# Mutating a nanobody against a bacterial cupin

The target was a bacterial cupin type-2 domain-containing protein.

Target sequence: MIGVVMETIELNALKKYSKEHPVKQLLHDSEHLRMALLCLEAGQEIVSHVAPSTVMMQVLEGEGEFTVGQEKKRGSEGSIFHCEPNVPHGIRALTRLSVLAVVAPRPE

Starting nanobody, numbered sequentially along the chain: QVQLQESGGGLVQAGGSLRLSCAASAALSSRRGVGWYRQAPGKERAAAAAAAGGGGAYAADSVKGRFTISRDNAKNTVYLQMNSLKPEDTAVYYCAAGRGDFFTDNYWGQGTQVTVSS

The two are predicted to dock like this:
Amino acid sequence: MIGVVMETIELNALKKYSKEHPVKQLLHDSEHLRMALLCLEAGQEIVSHVAPSTVMMQVLEGEGEFTVGQEKKRGSEGSIFHCEPNVPHGIRALTRLSVLAVVAPRPE
Amino acid sequence: QVQLQESGGGLVQAGGSLRLSCAASAALSSRRGVGWYRQAPGKERAAAAAAAGGGGAYAADSVKGRFTISRDNAKNTVYLQMNSLKPEDTAVYYCAAGRGDFFTDNYWGQGTQVTVSS
Repeated sequence: MIGVVMETIELNALKKYSKEHPVKQLLHDSEHLRMALLCLEAGQEIVSHVAPSTVMMQVLEGEGEFTVGQEKKRGSEGSIFHCEPNVPHGIRALTRLSVLAVVAPRPE
Repeated sequence: QVQLQESGGGLVQAGGSLRLSCAASAALSSRRGVGWYRQAPGKERAAAAAAAGGGGAYAADSVKGRFTISRDNAKNTVYLQMNSLKPEDTAVYYCAAGRGDFFTDNYWGQGTQVTVSS
């Protein structure tokens, strides 16, 4: 686990994938904000779910299909998806995919 | 571990109403996301209605004004009130609850069949 506060985070050094399931690595966690690195092999999915938080998802590498509400859109490096509280959101990797996820406030 | 158990599904004529219930085996925090997802034959499972607290709720366009999600935290139960049912609402309906951390898989119920006949 990376420490609670980091001066610099080097995402490329932290990317880690599993053939069994998506890998989520916590980067920062406070009452006001949570940051995680999500790494998925092609075909892996984080099934649509809801949270009481605003969610930002930025594609760092690869391509994925992102669900926000009823819409599905393909995203690639540099794409940012924004999701309001209570709106279902999910990710399906089309290639090996890494995503920076930021949520505010912490959902629990 | 949270187990979810749906009930209230069945056969109903178009225009009718059903209320689905989803009992959770443990208390769900008021901020934990809950939802009803449905899978019609030949289609992917998709959210019909969902809520995570804060007073707002999501409903898919096809069910807005007809379906209402609610929860009774004292009973650890999530409800879906379905009114003005249409044959297009025929599907297996699944209750889902977040695991307390997002970007993880939901807890899922077994599903309950809703069939709307004309």

The structures and binding effects described here, however plausible, were computed rather than measured.

## 1. Mutant S29G/D105P

In the nanobody, Ser29 of CDR1 had no stable target contact, and Asp105 of CDR3 only grazed target Val47. Applied to this binder, S29G/D105P was predicted to be detrimental to binding, so the starting sequence remained the working design.

Neither new residue engaged the target, and binder Ala52 lost its packing against target Val50. Altered loop flexibility may have been responsible, since glycine loosens a backbone and proline restricts it.

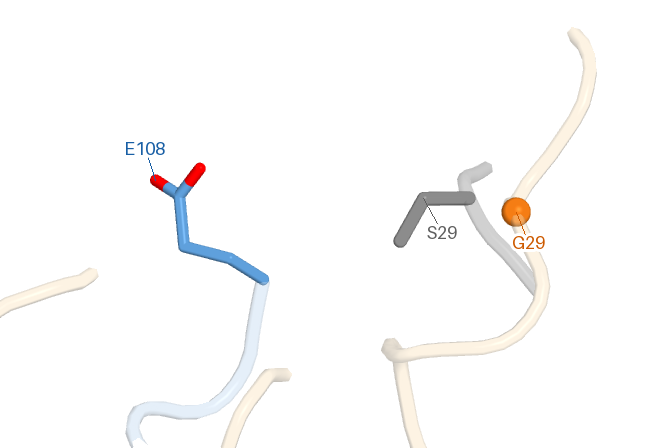
S29G beside target Glu108, with the old side chain gray, the new one orange and the target blue. Throughout, dashed lines are the polar contacts of just the one model drawn; the text goes by what most predictions agree on, which may be fewer bonds.

## 2. Mutant G56T/A57P

In CDR2, Gly56 made a backbone hydrogen bond to target Asn86, while Ala57 had no lasting contact. The predicted binding outlook for G56T/A57P was positive, and both mutations entered the working design.

Thr56 kept the bond, and Pro57 brushed the same asparagine. With contacts so little changed, the pair may have helped by stiffening the loop.

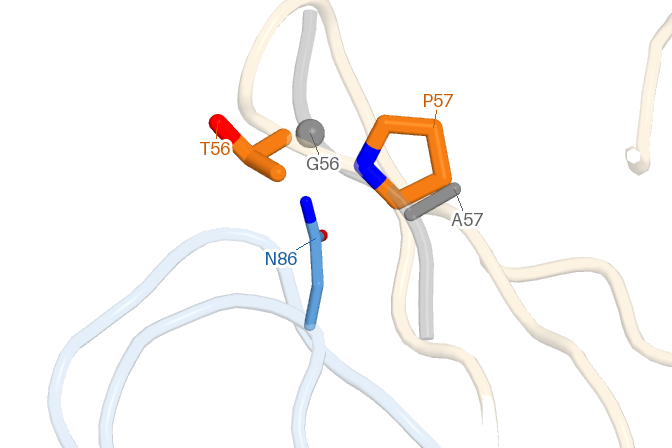
G56T/A57P beside target Asn86.

## 3. Mutant R32H/A52R

Arg32 of CDR1 formed a salt bridge with target Glu108. Ala52 of CDR2 lay against target Ala51 and Pro52, its backbone bonded to Asn86. R32H/A52R was computed to be strongly unfavorable and was discarded.

His32 made no stable contact, and Arg52 retained only target Pro52. Binder Arg31 also lost its hydrogen bond to target Pro107. The missing salt bridge, crowding at position 52, or both could explain the result.

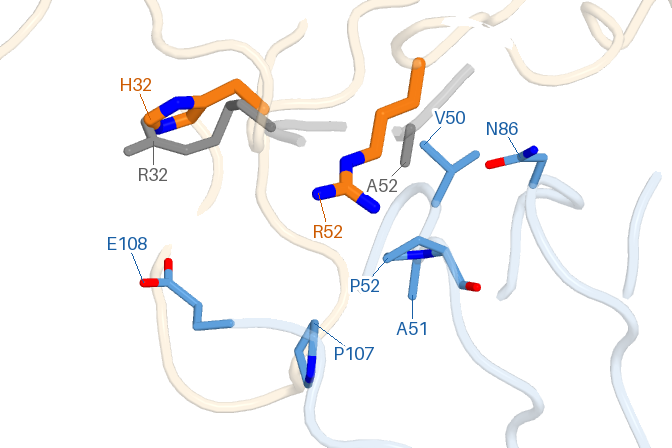
R32H/A52R with target Val50 to Pro52, Asn86, Pro107 and Glu108.

## 4. Mutant T56G/N106G

The backbone of binder Thr56 bonded to target Asn86, and Asn106 of CDR3 hydrogen-bonded to the backbone of target Ser48. For T56G/N106G, predicted binding was lower, and the working design stood.

Gly56 kept its bond, but Gly106 merely skimmed target His49. New backbone bonds from binder Gly55 and Gly100 apparently failed to offset the lost bond or the added flexibility.

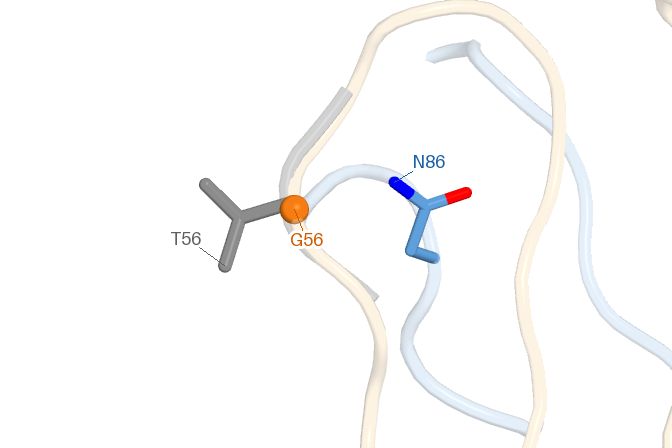
T56G beside target Asn86.

## 5. Mutant Y58M

Tyr58 of CDR2 rested on target Gly69 and Pro88. In silico, Y58M lowered the expected affinity sharply, and it was rejected.

The complex could not be modelled reliably. This single change suggested that a flat aromatic ring suits the glycine and proline surface better than a flexible chain does.

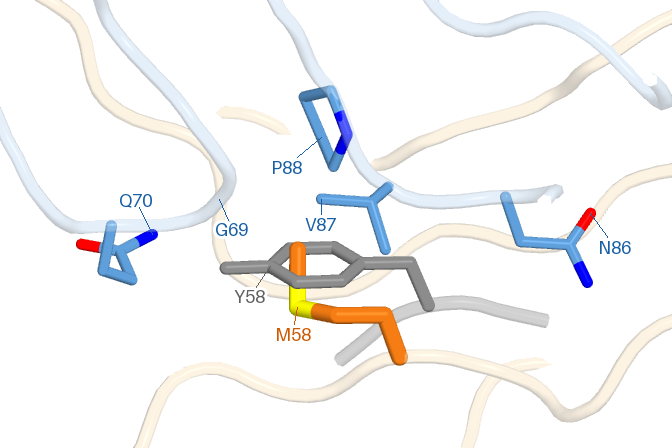
Y58M with target Gly69, Gln70 and Asn86 to Pro88.

## 6. Mutant R31L/F102Y

Arg31 of CDR1 touched target Pro52 and bonded to the Pro107 backbone. Phe102 of CDR3 contacted target Arg34, Ala36 and Val103, with a backbone bond to Lys24. R31L/F102Y was predicted to benefit binding, and both mutations were carried forward.

Leu31 had no stable contact. Tyr102 settled among target Leu38, His49, Val55, His89 and Ala101, the pocket that binder Phe103 had originally filled. Phe103 now covered target Lys24, Gln25, Leu26 and Ala36. A pocket mixing hydrophobic residues with histidines plausibly suits tyrosine, although neither mutation was tested alone.

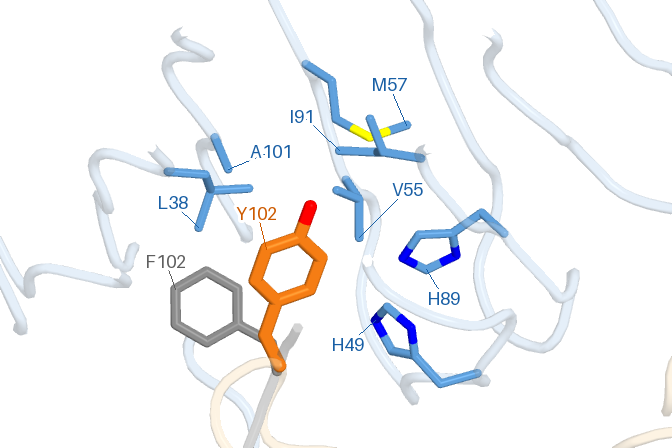
F102Y among target Leu38, His49, Val55, Met57, His89, Ile91 and Ala101.

## 7. Mutant A52P/D101E

Binder Ala52 fitted against target Val50, Ala51 and Pro52 and bonded through its backbone to Asn86. Asp101 of CDR3 made a backbone bond to target Arg34. The computed outlook for A52P/D101E was strongly negative, and the pair was dropped.

No dependable binding geometry emerged, so contacts could not show which mutation was responsible.

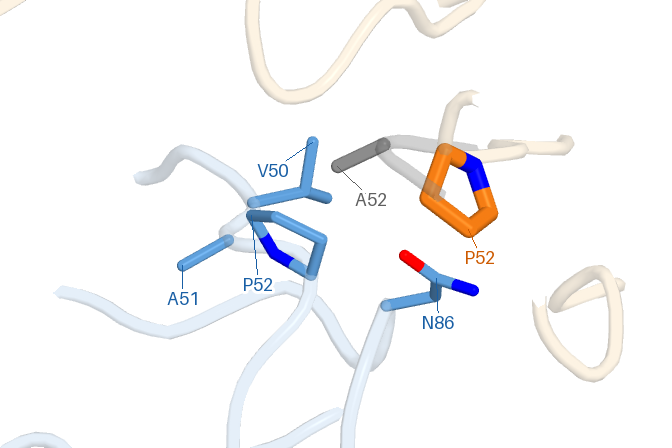
A52P with target Val50, Ala51, Pro52 and Asn86.

## 8. Mutant A52P

Here only binder Ala52 was replaced, beside target Val50 to Pro52 and Asn86. A52P alone was modelled as highly unfavorable and was not kept.

The new proline made no persistent contact, and binder Gly53 and Tyr37 lost hydrogen bonds to target Asn86 and Ser48, respectively. Proline lacks an amide hydrogen and constrains the backbone, so it probably disrupted a closely fitted segment. This could also account for the preceding result.

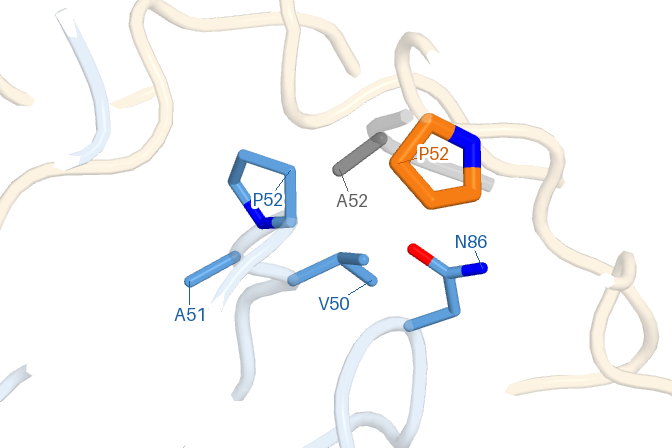
A52P as a single mutation, with target Val50 to Pro52 and Asn86.

## 9. Mutant G53L/Y58F

In CDR2, Gly53 made a backbone bond to target Asn86, and Tyr58 lay on target Gly69, Val87 and Pro88. For G53L/Y58F, predicted binding was much lower, leaving the working design unchanged.

Phe58 still met target Gly69 and Pro88, whereas Leu53 lost the backbone bond. A side chain at position 53 may have displaced the loop, though removing the tyrosine hydroxyl could also have mattered.

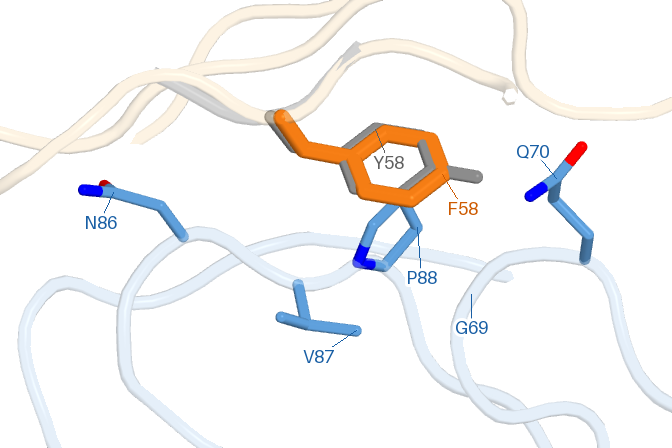
Y58F with target Gly69, Gln70 and Asn86 to Pro88.

## 10. Mutant G53R/G55R

Both CDR2 glycines lay by target Asn86, Gly53 bonding to it and Gly55 making slight contact. In silico, G53R/G55R greatly reduced the expected affinity and was set aside.

Arg55 packed against target Pro52, Pro85 and Asn86 and bonded to the Pro52 backbone. However, binder positions 53 and 54 lost their backbone bonds to target Asn86. The added contacts seemingly could not replace the close fit of the glycine-rich loop.

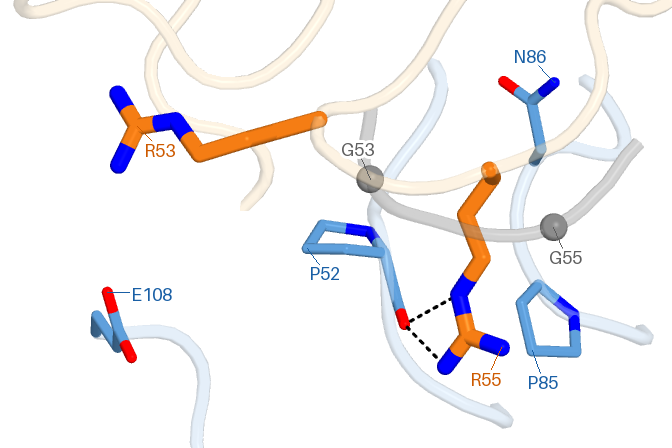
G53R/G55R with target Pro52, Pro85, Asn86 and Glu108.

## 11. Mutant T56E

Binder Thr56 held target Asn86 through a backbone hydrogen bond. T56E was predicted to be neutral for binding, and threonine stayed.

Glu56 made the same bond, which probably explains the tolerance for a different side chain. Binder Gly54 lost its bond to target Asn86 without evident cost.

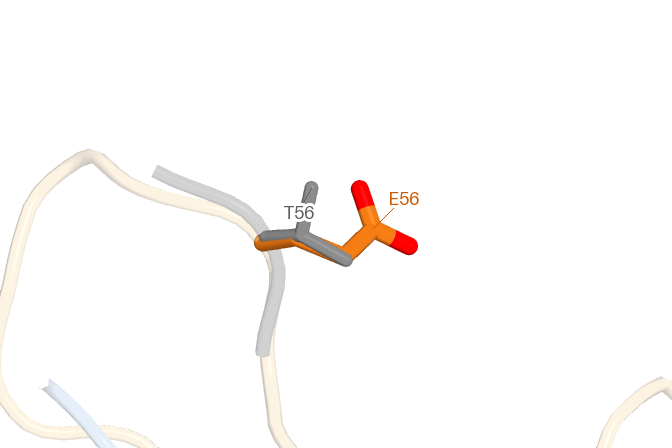
T56E, with no target residue near enough to be drawn.

## 12. Mutant T56L/Y102L

Binder Thr56 bonded to target Asn86, while binder Tyr102 filled the pocket containing target His49 and His89. The modelled binding outlook for T56L/Y102L was negative, and neither mutation was retained.

Leu56 preserved the backbone bond, but Leu102 reached only target Ala101 and Val103. Poorer filling of the pocket seemed the likelier cause, although the pairing left this unproven.

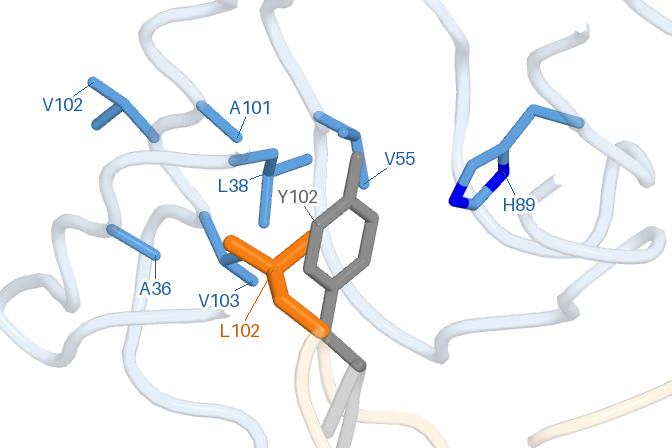
Y102L among target Ala36, Leu38, Val55, His89 and Ala101 to Val103.

## 13. Mutant Y58R/F103L

Binder Tyr58 covered target Gly69, Val87 and Pro88, and Phe103 of CDR3 lay across target strand residues Lys24 to Leu26 and Ala36. Y58R/F103L was computed to be very unfavorable and was rejected.

The nanobody could not be placed with confidence. Removing rings from two separate patches may have cost too much packing, consistent with Y58M.

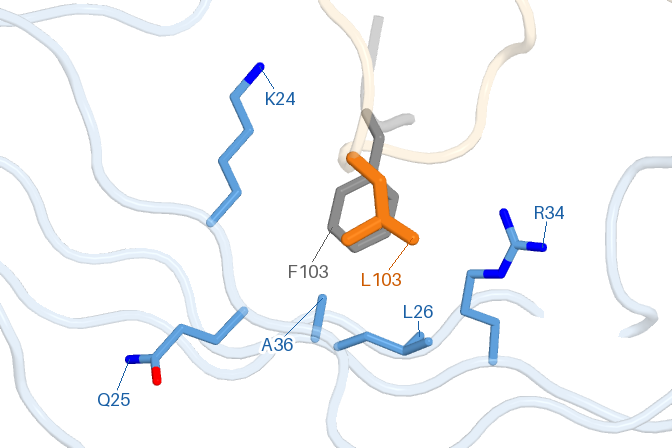
F103L with target Lys24 to Leu26, Arg34 and Ala36.

## 14. Mutant V34I/G53L

Val34 of CDR1 lightly touched target Val50, and binder Gly53 bonded to target Asn86. For V34I/G53L, computed binding was far lower, and the working design stood.

Ile34 kept the light contact, while Leu53 again lost the bond. As in mutant 9, binder Arg32 and Ala52 lost packing against target Pro52 and Val50, respectively. The recurrence pointed toward the shared G53L without isolating it.

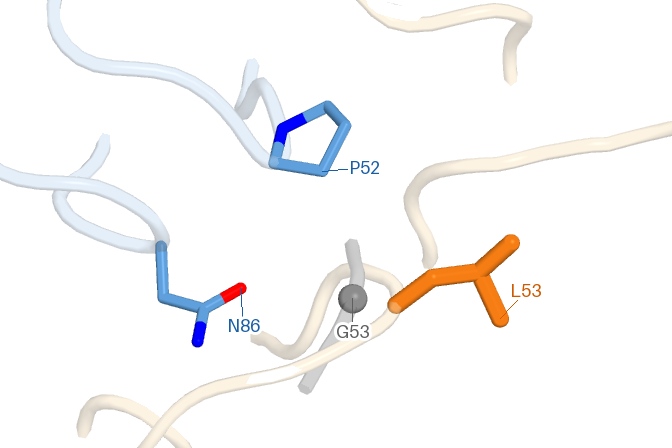
G53L beside target Pro52 and Asn86.

## 15. Mutant A52K

Binder Ala52 contacted target Val50 to Pro52 and bonded to Asn86. In silico, A52K cut the expected affinity severely, and alanine was retained.

No reliable complex was obtained. A long, charged side chain probably could not fit where a methyl group had, in keeping with the mutant carrying A52R.

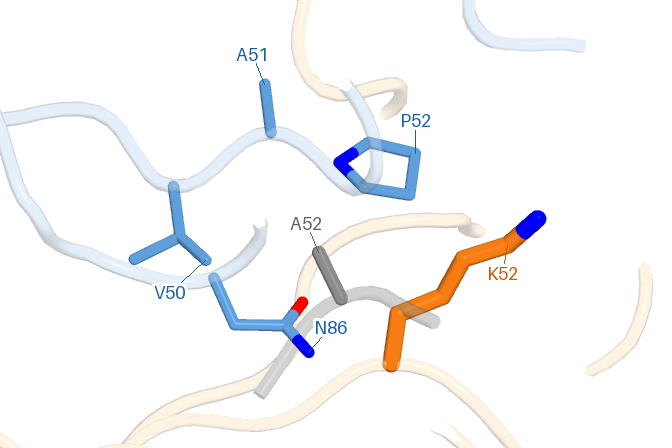
A52K with target Val50, Ala51, Pro52 and Asn86.

## 16. Mutant A52I/F103T

Binder Ala52 sat against the target's Val50 to Pro52 loop, and binder Phe103 against target Lys24 to Leu26 and Ala36. A52I/F103T was predicted to be highly detrimental and was discarded.

Ile52 only grazed target Val50 and Asn86, and Thr103 contacted target Arg34 instead. The salt bridge from framework Glu44 to target Lys72 vanished as other framework contacts changed. Extra bulk at one site and a missing ring at the other may have shifted the whole nanobody.

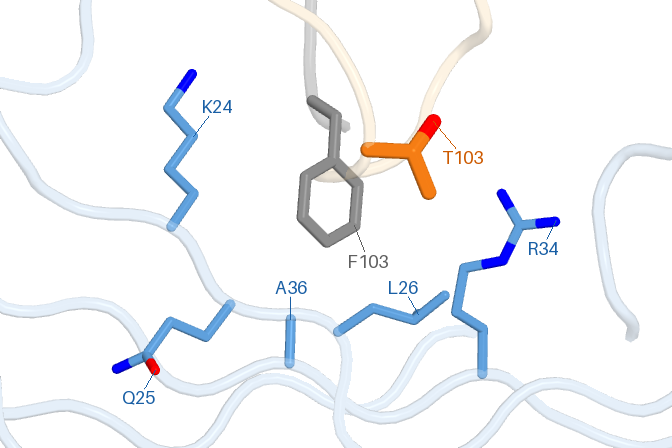
F103T with target Lys24 to Leu26, Arg34 and Ala36.

## 17. Mutant V34P/F103Q

Binder Val34 just reached target Val50, while binder Phe103 covered the patch around target Leu26. The predicted outlook for V34P/F103Q was very poor, and neither mutation was adopted.

The binding geometry was too uncertain to interpret. Proline may have distorted the end of CDR1, and polar glutamine would be unlikely to reproduce the ring's packing.

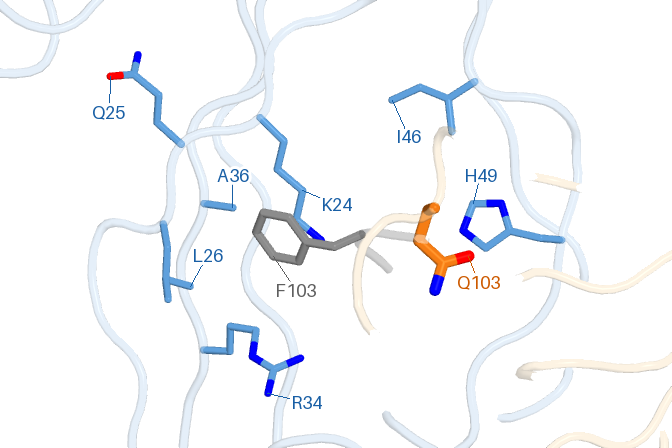
F103Q with target Lys24 to Leu26, Arg34, Ala36, Ile46 and His49.

## 18. Mutant G100V

Gly100 of CDR3 made only glancing contact with target Val50, Ala51, Pro52 and Pro107. G100V was computed to be favorable and joined the working design.

Val100 packed against target Ala51, Pro52, Pro107 and Glu108, with a backbone bond to the last. Binder Arg99 gained a salt bridge to target Glu108 and binder Arg32 a bond to the target Pro107 backbone, although binder Asn106 released target Ser48. Valine probably filled a largely nonpolar space that glycine had left open.

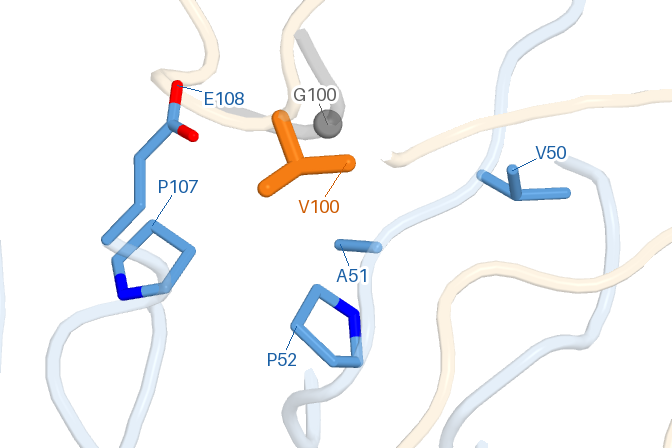
G100V with target Val50 to Pro52, Pro107 and Glu108.

## The final design and what the target favors

The best design carried R31L/G56T/A57P/G100V/F102Y. Its interface was modelled with confidence, and it was predicted to bind far better than the starting nanobody.

Final sequence: QVQLQESGGGLVQAGGSLRLSCAASAALSSLRGVGWYRQAPGKERAAAAAAAGGGTPYAADSVKGRFTISRDNAKNTVYLQMNSLKPEDTAVYYCAAGRVDYFTDNYWGQGTQVTVSS

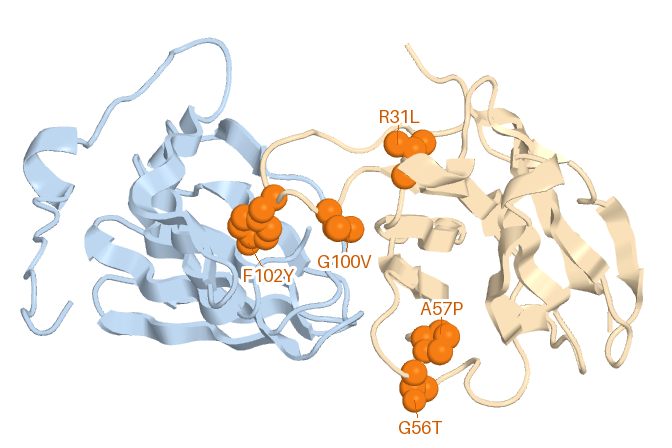
The final complex, with the target pale blue, the binder pale orange and side chains that differ from the start as orange spheres.

In CDR3, the predictions favored a compact hydrophobic residue at position 100, tyrosine at 102 in the pocket containing target His49 and His89, and phenylalanine at 103 across the target strands. Framework Tyr37, Glu44 and Trp108, which were never varied, added contacts to target Ser48, Lys72 and Val47, respectively.

In CDR2, they favored a backbone lying close to target Asn86, with alanine at 52 and glycine at 53, followed by the Thr56 and Pro57 pair and by Tyr58 over target Pro88. Position 56 also tolerated glutamate. Although many mutations were tested only in pairs, the predictions consistently argued against proline at 52, larger side chains at 52 or 53, and loss of the aromatic rings at 58, 102 or 103.